Student: A lone tryptophan sits in the binding site of our target, a dystroglycan-type cadherin-like domain-containing protein from Rhizobiaceae.

The target sequence is: MLKMISVVAILIASNATAGEIVWRSPTTGTLSATVDPAPTQPEPEQPAFSIHYDPIRVVAGSVVNVMPSGDARGYSFALRQTLPPGLTLDPATGKIAGLAAVAGSYSVTIRATKEGESSDLVMAIIVS

The starting 64-residue minibinder is: MYITIWYFKKKDIYFMHVEDDGDYYAFNYYRKEGKISGYNLTKPFANKKKIEKLKKLMLELISQ

Predicted structure:
């Protein structure tokens, strides 16, 4: 894998707040894209699922604090892949927070689970 | 285990990404507030002891 810094530098004329890598481990693992998901639930019978995220559109170096819309009570939130660099997901609230470090267009799939029933939602994060 | 740490000088925030054994973890250290937030992104609420160990590791790596 080429350097993550190179990806940031190529994508867009970003603001001066883009972060720099200050430490990196020796490469012993790859960023594995695929981990088998949690057990699936029948999707067509899910009632009244209302949770969504509006697209996030920010400039690199921006602080992000975004909550899901809809009735998130009783849900937990998980990812099948990582978020854009700089961002975390709070599994109890679904809050996406941090600093958007790398310009790019990201499509993120979030699994919301309540009482053993899961729904996938897809959102866009655009970092320019 | 694969670890990358970013530092965002303007906001004084460190970010750590960890990939280990098929799990992804992400941490923000907000130095102005003295707080580290971090989670296992793939298995929510799992590995709570490992989360605390990774927070300590983050601080050790940053202090180098």
């Amino acid at each position: 894998m080429l350097k993550m810094i190179s990806v940031v530098a190529i994508l867009i004329a970003s603001n001066a707040t883009a972060g720099e890598i200050v430490w990196r481990s020796p490469t012993t693992g790859t960023l594995s894209a695929t981990v088998d998901p949690a057990p699936t639930q029948p999707e067509p019978e899910q009632p009244a699922f209302s949770i969504h995220y509006d697209p996030i559109r920010v400039v690199a170096g921006s602080v992000v604090n975004v909550m899901p819309s809809g009735d998130a009570r009783g849900y937990s939130f998980a990812l099948r892949q990582t978020l854009p660099p700089g961002l975390t997901l709070d599994p109890a609230t679904g809050k996406i927070a941090g600093l958007a470090a790398v310009a790019g267009s990201y499509s993120v799939t979030i699994r919301a689970t309540k009482e053993g029933e899961s729904s996938d939602l897809v959102m866009a994060i655009i970092v320019s | 285990m694969y670890i990358t740490i970013w530092y965002f000088k303007k906001k004084d925030i460190y970010f750590m990404h960890v990939e280990d054994d098929g799990d992804y973890y992400a941490f923000n250290y907000y130095r102005k507030e003295g707080k580290i937030s971090g989670y296992n992104l793939t298995k929510p609420f799992a590995n709570k002891k490992k989360i605390e160990k990774l927070k300590k590791l983050m601080l050790e790596l940053i202090s180098q």

Tutor: That is target Trp23, on a strand that pairs with the binder's first strand through backbone hydrogen bonds. All structures and outcomes here are computed, not measured.

Student: Binder Met1, in a loop, grazes target Ser25 and Thr28. Does p.Met1Gly change the binder's hold?

Tutor: Yes, it is predicted to lose hold. No reliable pose emerges, and such faint contacts hardly explain why.

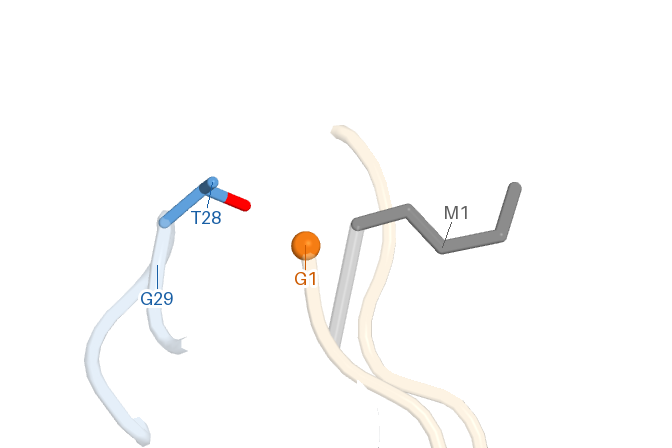
Binder p.Met1Gly, with old side chain gray and new residue orange, near target Thr28 and Gly29 in blue. Only one of the repeated predictions is pictured each time, with dashes for its possible hydrogen bonds; the description keeps to bonds found in a majority of the models.

Student: Should I prioritize p.Met1Phe, p.Ala26Leu and p.Tyr30His together? On the binder's third strand, Ala26 rests against target Thr88, while Tyr30 skims target Ala97 and Gly98.

Tutor: No, predicted binding falls. The placement is uncertain, and no single mutation can be blamed.

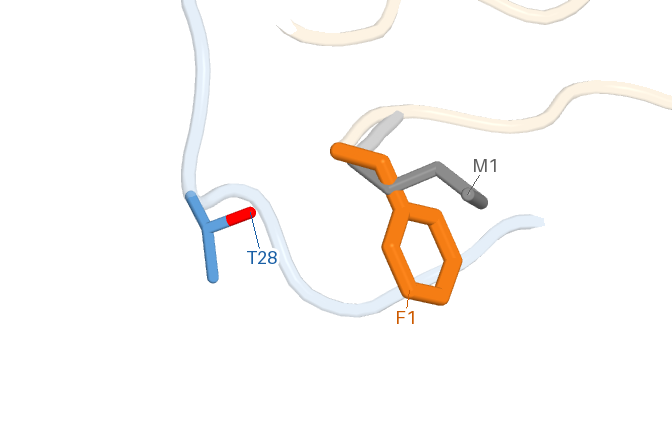
Binder p.Met1Phe near target Thr28.

Student: My budget only covers improvements. Does p.Ala26Val alone, at that Thr88 contact, qualify?

Tutor: It doesn't; computed binding goes down, with no dependable pose. A branched side chain may fit poorly there.

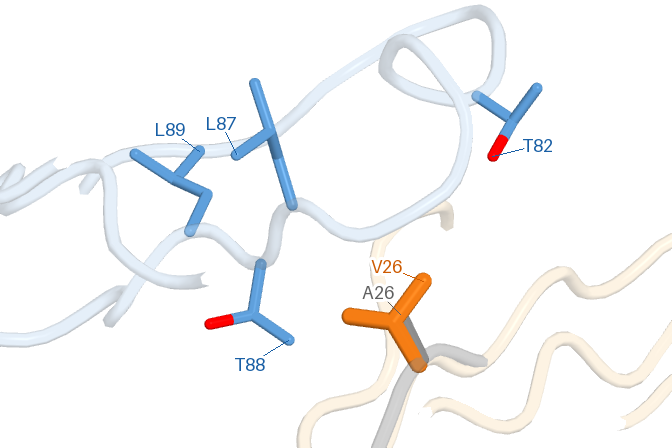
Binder p.Ala26Val near target Leu87 and Thr88.

Student: Do p.Phe15Leu, p.Gly22Ile and p.Asn28Val leave affinity intact? The binder's second-strand Phe15 lies against target Pro85 and Gly86, its third-strand Asn28 hydrogen-bonds to that glycine's backbone, and its loop Gly22 has no lasting contact.

Tutor: No, predicted affinity drops. The geometry is unresolved, but valine's side chain cannot make that hydrogen bond, which may contribute.

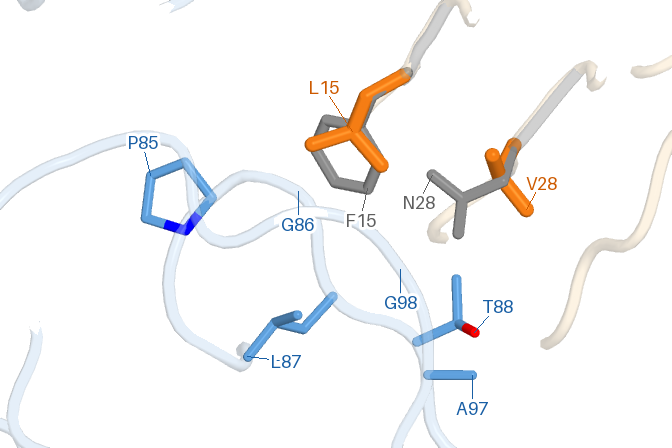
Binder p.Phe15Leu and p.Asn28Val near target Pro85 and Gly86.

Student: The binder's loop Lys11 meets target Val63 and Leu99, and its third-strand Phe27 brushes target Thr88. True or false: p.Lys11Met, p.Phe15Met and p.Phe27Asp together favor binding.

Tutor: False; they are expected to disfavor it, leaving no clear pose. Losing two aromatic rings might cost packing.

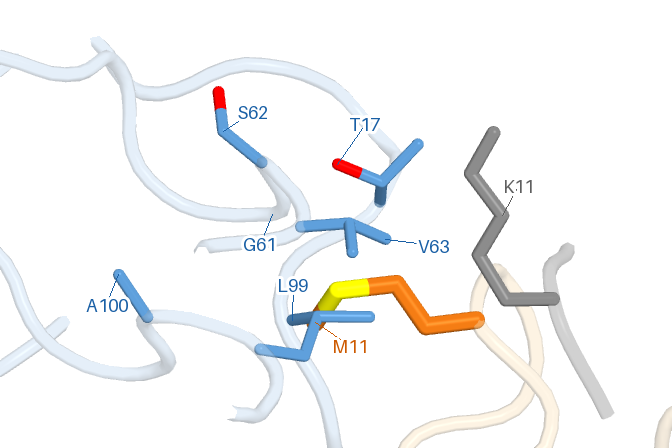
Binder p.Lys11Met near target Val63 and Leu99.

Student: Does p.Phe27Gln alone, at that light Thr88 contact, alter the hold?

Tutor: Yes, the modelled hold weakens and the placement becomes doubtful. With so little target contact, the ring perhaps supports the binder's own fold.

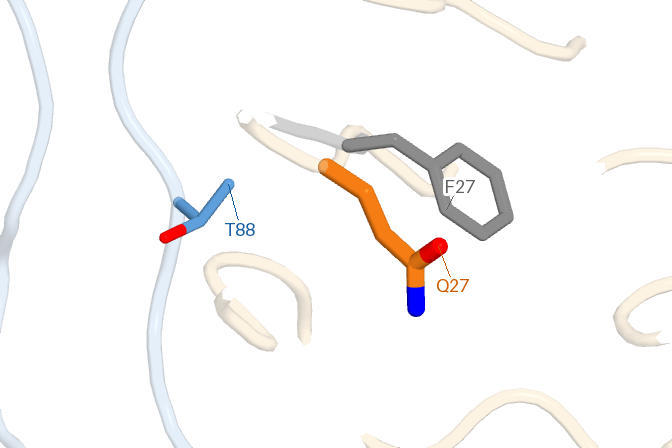
Binder p.Phe27Gln near target Thr88.

Student: Is p.Glu19Lys with p.Gly22Arg and p.Gln64Leu a priority? The binder's second-strand Glu19 grazes target Thr30 and Leu31, and its terminal Gln64 grazes target Trp23.

Tutor: No, expected binding falls, without a trustworthy pose. Added positive charge could matter, but the contacts don't settle it.

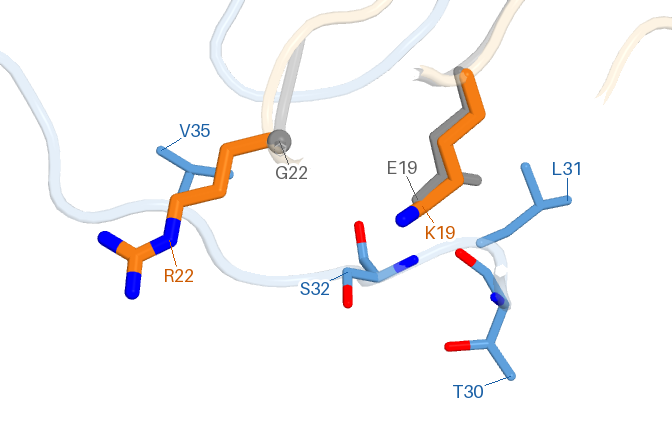
Binder p.Glu19Lys and p.Gly22Arg near target Thr30 and Leu31.

Student: Do p.Met1Pro, p.Thr4Trp and p.Phe8Asn together merit my budget? On the binder's first strand, Thr4 touches target Ile21, and Phe8 nestles among target Ala18, Gly19, Leu99 and Ala101.

Tutor: They don't; predicted binding goes down. No convincing complex forms, though asparagine plausibly covers that nonpolar patch poorly.

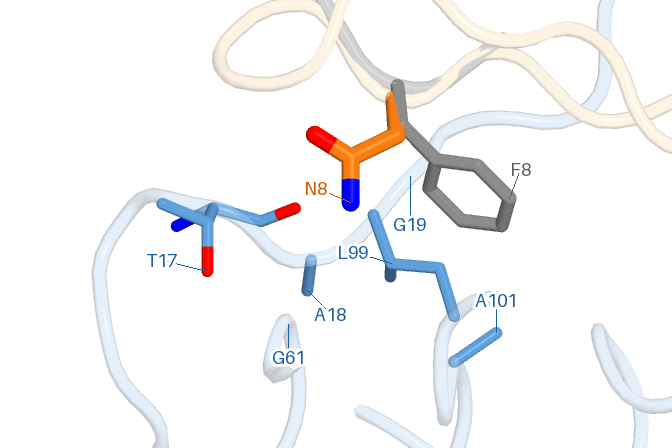
Binder p.Phe8Asn near target Ala18, Leu99 and Ala101.

Student: Does affinity survive p.Lys10His, p.Lys11Leu and p.Phe15Trp? The binder's loop Lys10 has no stable partner, unlike the other two.

Tutor: Yes, predicted affinity is about the same, so the start remains the best design so far. Binder His10 skims target Ala18, Gly61 and Leu99, and binder Leu11 keeps only target Leu99. Binder Trp15 still covers target Pro85 and Gly86, adding a hydrogen bond to target Leu87's backbone. Another aromatic seems acceptable there.

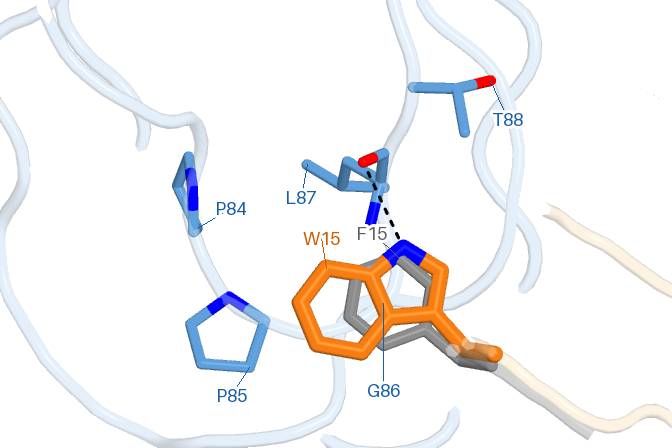
Binder p.Phe15Trp near target Pro85, Gly86 and Leu87.

Student: In the binder's first strand, Tyr2 leans on target Arg24 and Leu31, and Ile5 pairs with target Val22 and Trp23. True or false: p.Tyr2Lys, p.Ile5Val and p.Phe8Asn together favor binding.

Tutor: False; the prediction disfavors them and offers no firm pose. Thinner packing along this strand is a possible cause.

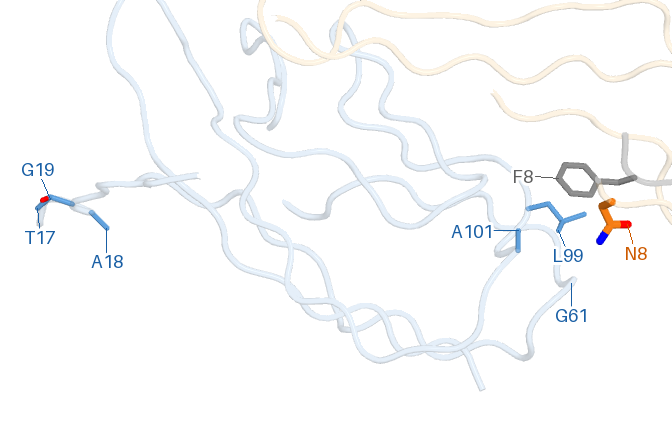
Binder p.Phe8Asn near target Gly19, Leu99 and Ala101.

Student: With only p.Tyr2Lys, at that Arg24 and Leu31 contact, does the binder hold differently?

Tutor: Yes, it is predicted to lose hold. Its position is uncertain, but lysine removes the ring and may repel target Arg24.

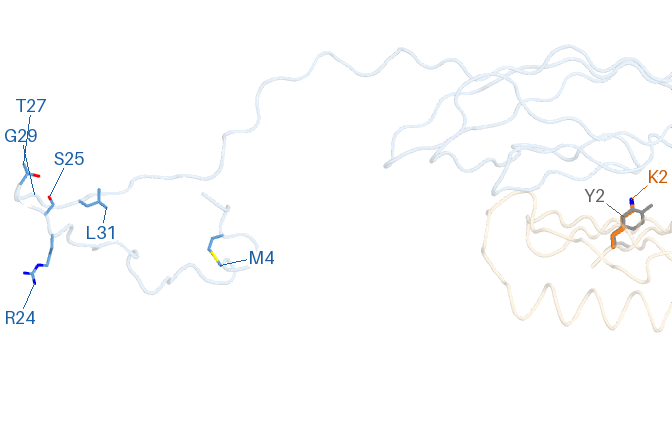
Binder p.Tyr2Lys near target Arg24 and Leu31.

Student: Should I prioritize p.Thr4Leu, replacing the threonine against target Ile21?

Tutor: No, computed binding falls, with no settled pose. This spot may not suit a larger, greasy side chain.

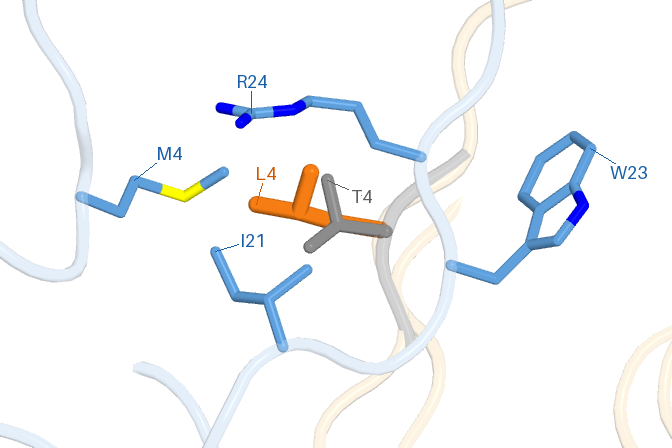
Binder p.Thr4Leu near target Ile21 and Arg24.

Student: Do p.Phe15Asn, p.Tyr24Ser and p.Pro44Tyr qualify as an improvement? The binder's third-strand Tyr24 contacts target Gln81 and Thr82, and its loop Pro44 contacts target Ala78 and Pro91.

Tutor: They don't; modelled binding goes down. The arrangement is unclear, but disturbing three packing sites together probably costs fit.

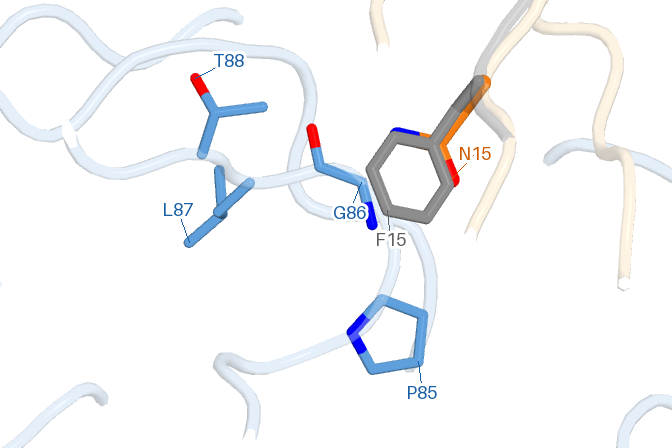
Binder p.Phe15Asn near target Pro85 and Gly86.

Student: Is affinity intact after p.Lys10Pro, p.His17Asn and p.Ala26Gln? The binder's second-strand His17 touches target Leu31 and hydrogen-bonds to target Thr82.

Tutor: Yes, expected affinity is roughly unchanged, and the mutations are not kept. Binder Asn17 rests against target Thr82, and binder Gln26 hydrogen-bonds to the backbone of target Pro84 and Leu87. The binder shifts, and its Ile3 loses target Trp23 and Ser25, so gains and losses may cancel.

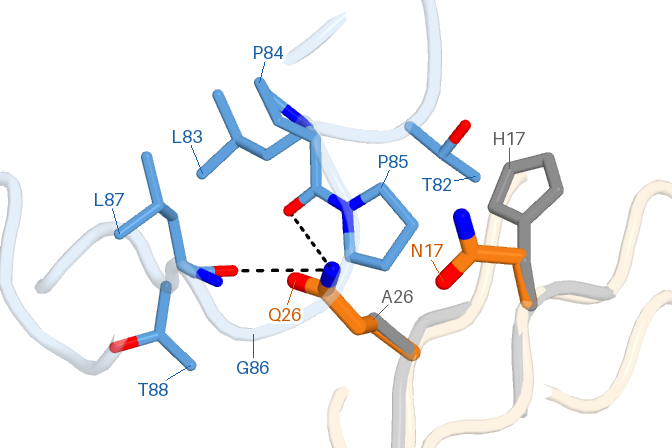
Binder p.Ala26Gln and p.His17Asn near target Thr82, Pro84 and Leu87.

Student: True or false: p.Thr4Asp, replacing the threonine against target Ile21, favors binding.

Tutor: True, by a large predicted margin, making this the best design so far. Binder Asp4 forms a salt bridge with target Arg24, and binder Glu19 now settles against target Thr30. Charge pairing is the likely reason, something neither leucine nor tryptophan offers here.

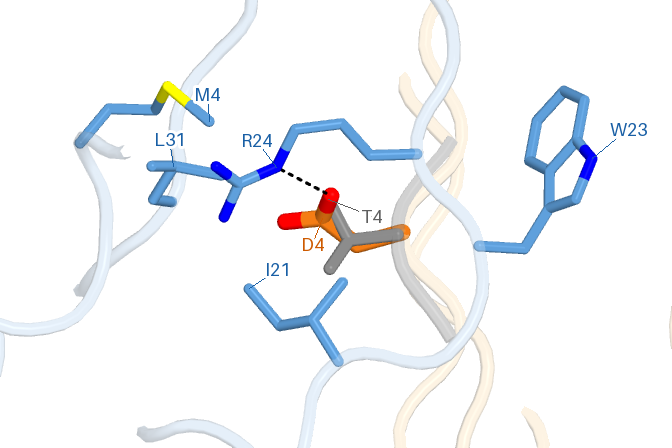
Binder p.Thr4Asp near target Ile21 and Arg24.

Student: Does adding p.Tyr2Phe, p.Phe45Trp and p.Leu61Gln change the hold? Binder Tyr2 now hydrogen-bonds to target Arg24 and also touches target Gly29 and Leu31. The binder's loop Phe45 meets target Ser76, Pro91 and Ala92, and its helical Leu61 meets target Trp23.

Tutor: Yes, the predicted hold is far weaker, with no credible pose. The lost hydroxyl, the bulkier ring or poorer nonpolar cover for target Trp23 could each contribute.

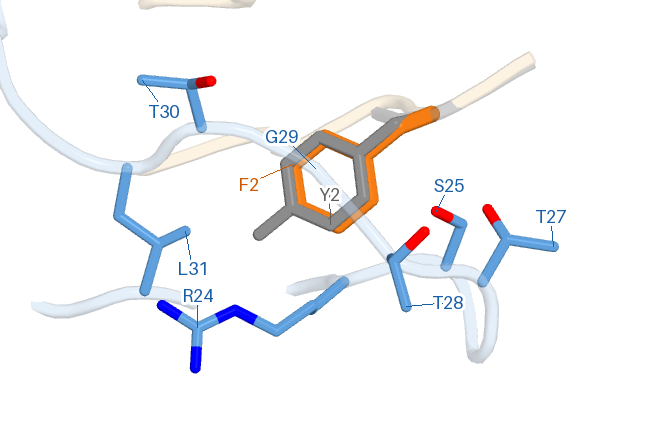
Binder p.Tyr2Phe near target Arg24, Gly29 and Leu31.

Student: Should I prioritize adding p.Met1Gly, p.Lys10Pro and p.Ser37Glu to the Asp4 design? There, binder Met1 makes a backbone hydrogen bond to target Thr27, while binder Lys10 and fourth-strand Ser37 lack lasting contacts.

Tutor: Yes, predicted binding rises greatly, and all three are kept. None of the new residues touches the target consistently, but the pose shifts. Binder Phe8, Phe15 and His17 gain target Gly61, Ala101 and Pro85, respectively, while binder Tyr2 loses target Arg24 and binder Phe8 loses target Gly86.

Direct contacts don't explain the gain. Loop stiffening or altered charge might, but no mutation earns individual credit: on the starting design, p.Met1Gly alone ranks worse and p.Lys10Pro belongs to a neutral variant.

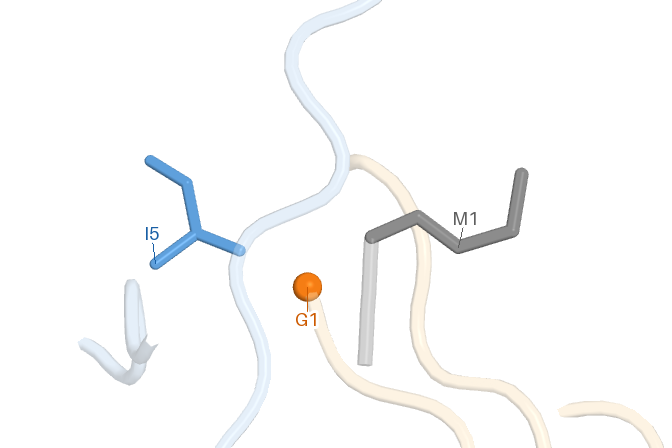
Binder p.Met1Gly with target Ile5.

Student: Which design ranks best overall?

Tutor: The one carrying p.Met1Gly, p.Thr4Asp, p.Lys10Pro and p.Ser37Glu, predicted to bind far better than the start, with a confidently modelled interface.

Its sequence is: GYIDIWYFKPKDIYFMHVEDDGDYYAFNYYRKEGKIEGYNLTKPFANKKKIEKLKKLMLELISQ

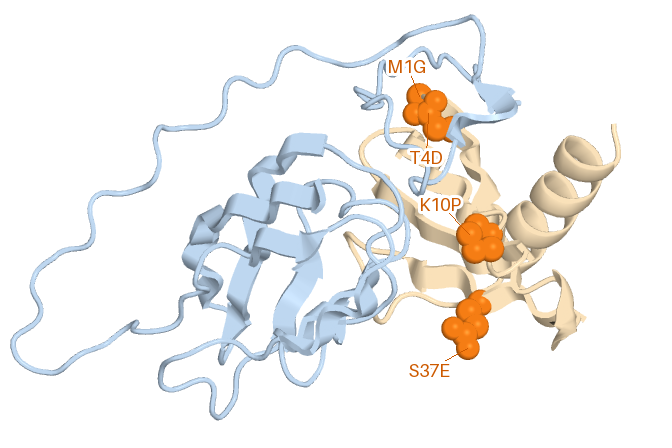
The final complex, with target pale blue, binder pale orange and side chains differing from the start as orange spheres.

Student: So what does this target want from a binder?

Tutor: The predictions favor a strand whose Ile3, Ile5 and Tyr7 pair with the backbone of target Glu20, Val22, Trp23 and Ser25, plus a backbone link from binder Leu41 to target Leu79.

Around these they favor nonpolar and aromatic cover: binder Trp6 on target Ile21 and Pro85, binder Phe8 on target Leu99 and Ala101, an aromatic at binder position 15 over target Pro85 and Gly86, and binder Leu61 on target Trp23. Binder His17 and Tyr24 engage target Thr82, while binder Pro44 and Phe45 cover target Pro91.

Aspartate at binder position 4 is the clearest single gain, although its salt bridge is not among the final design's steady contacts. The predictions disfavor leucine there, lysine at binder position 2, valine at 26 and glutamine at 27. Removing the rings at binder positions 8 and 15 also looks risky, though that evidence comes only from combined mutations.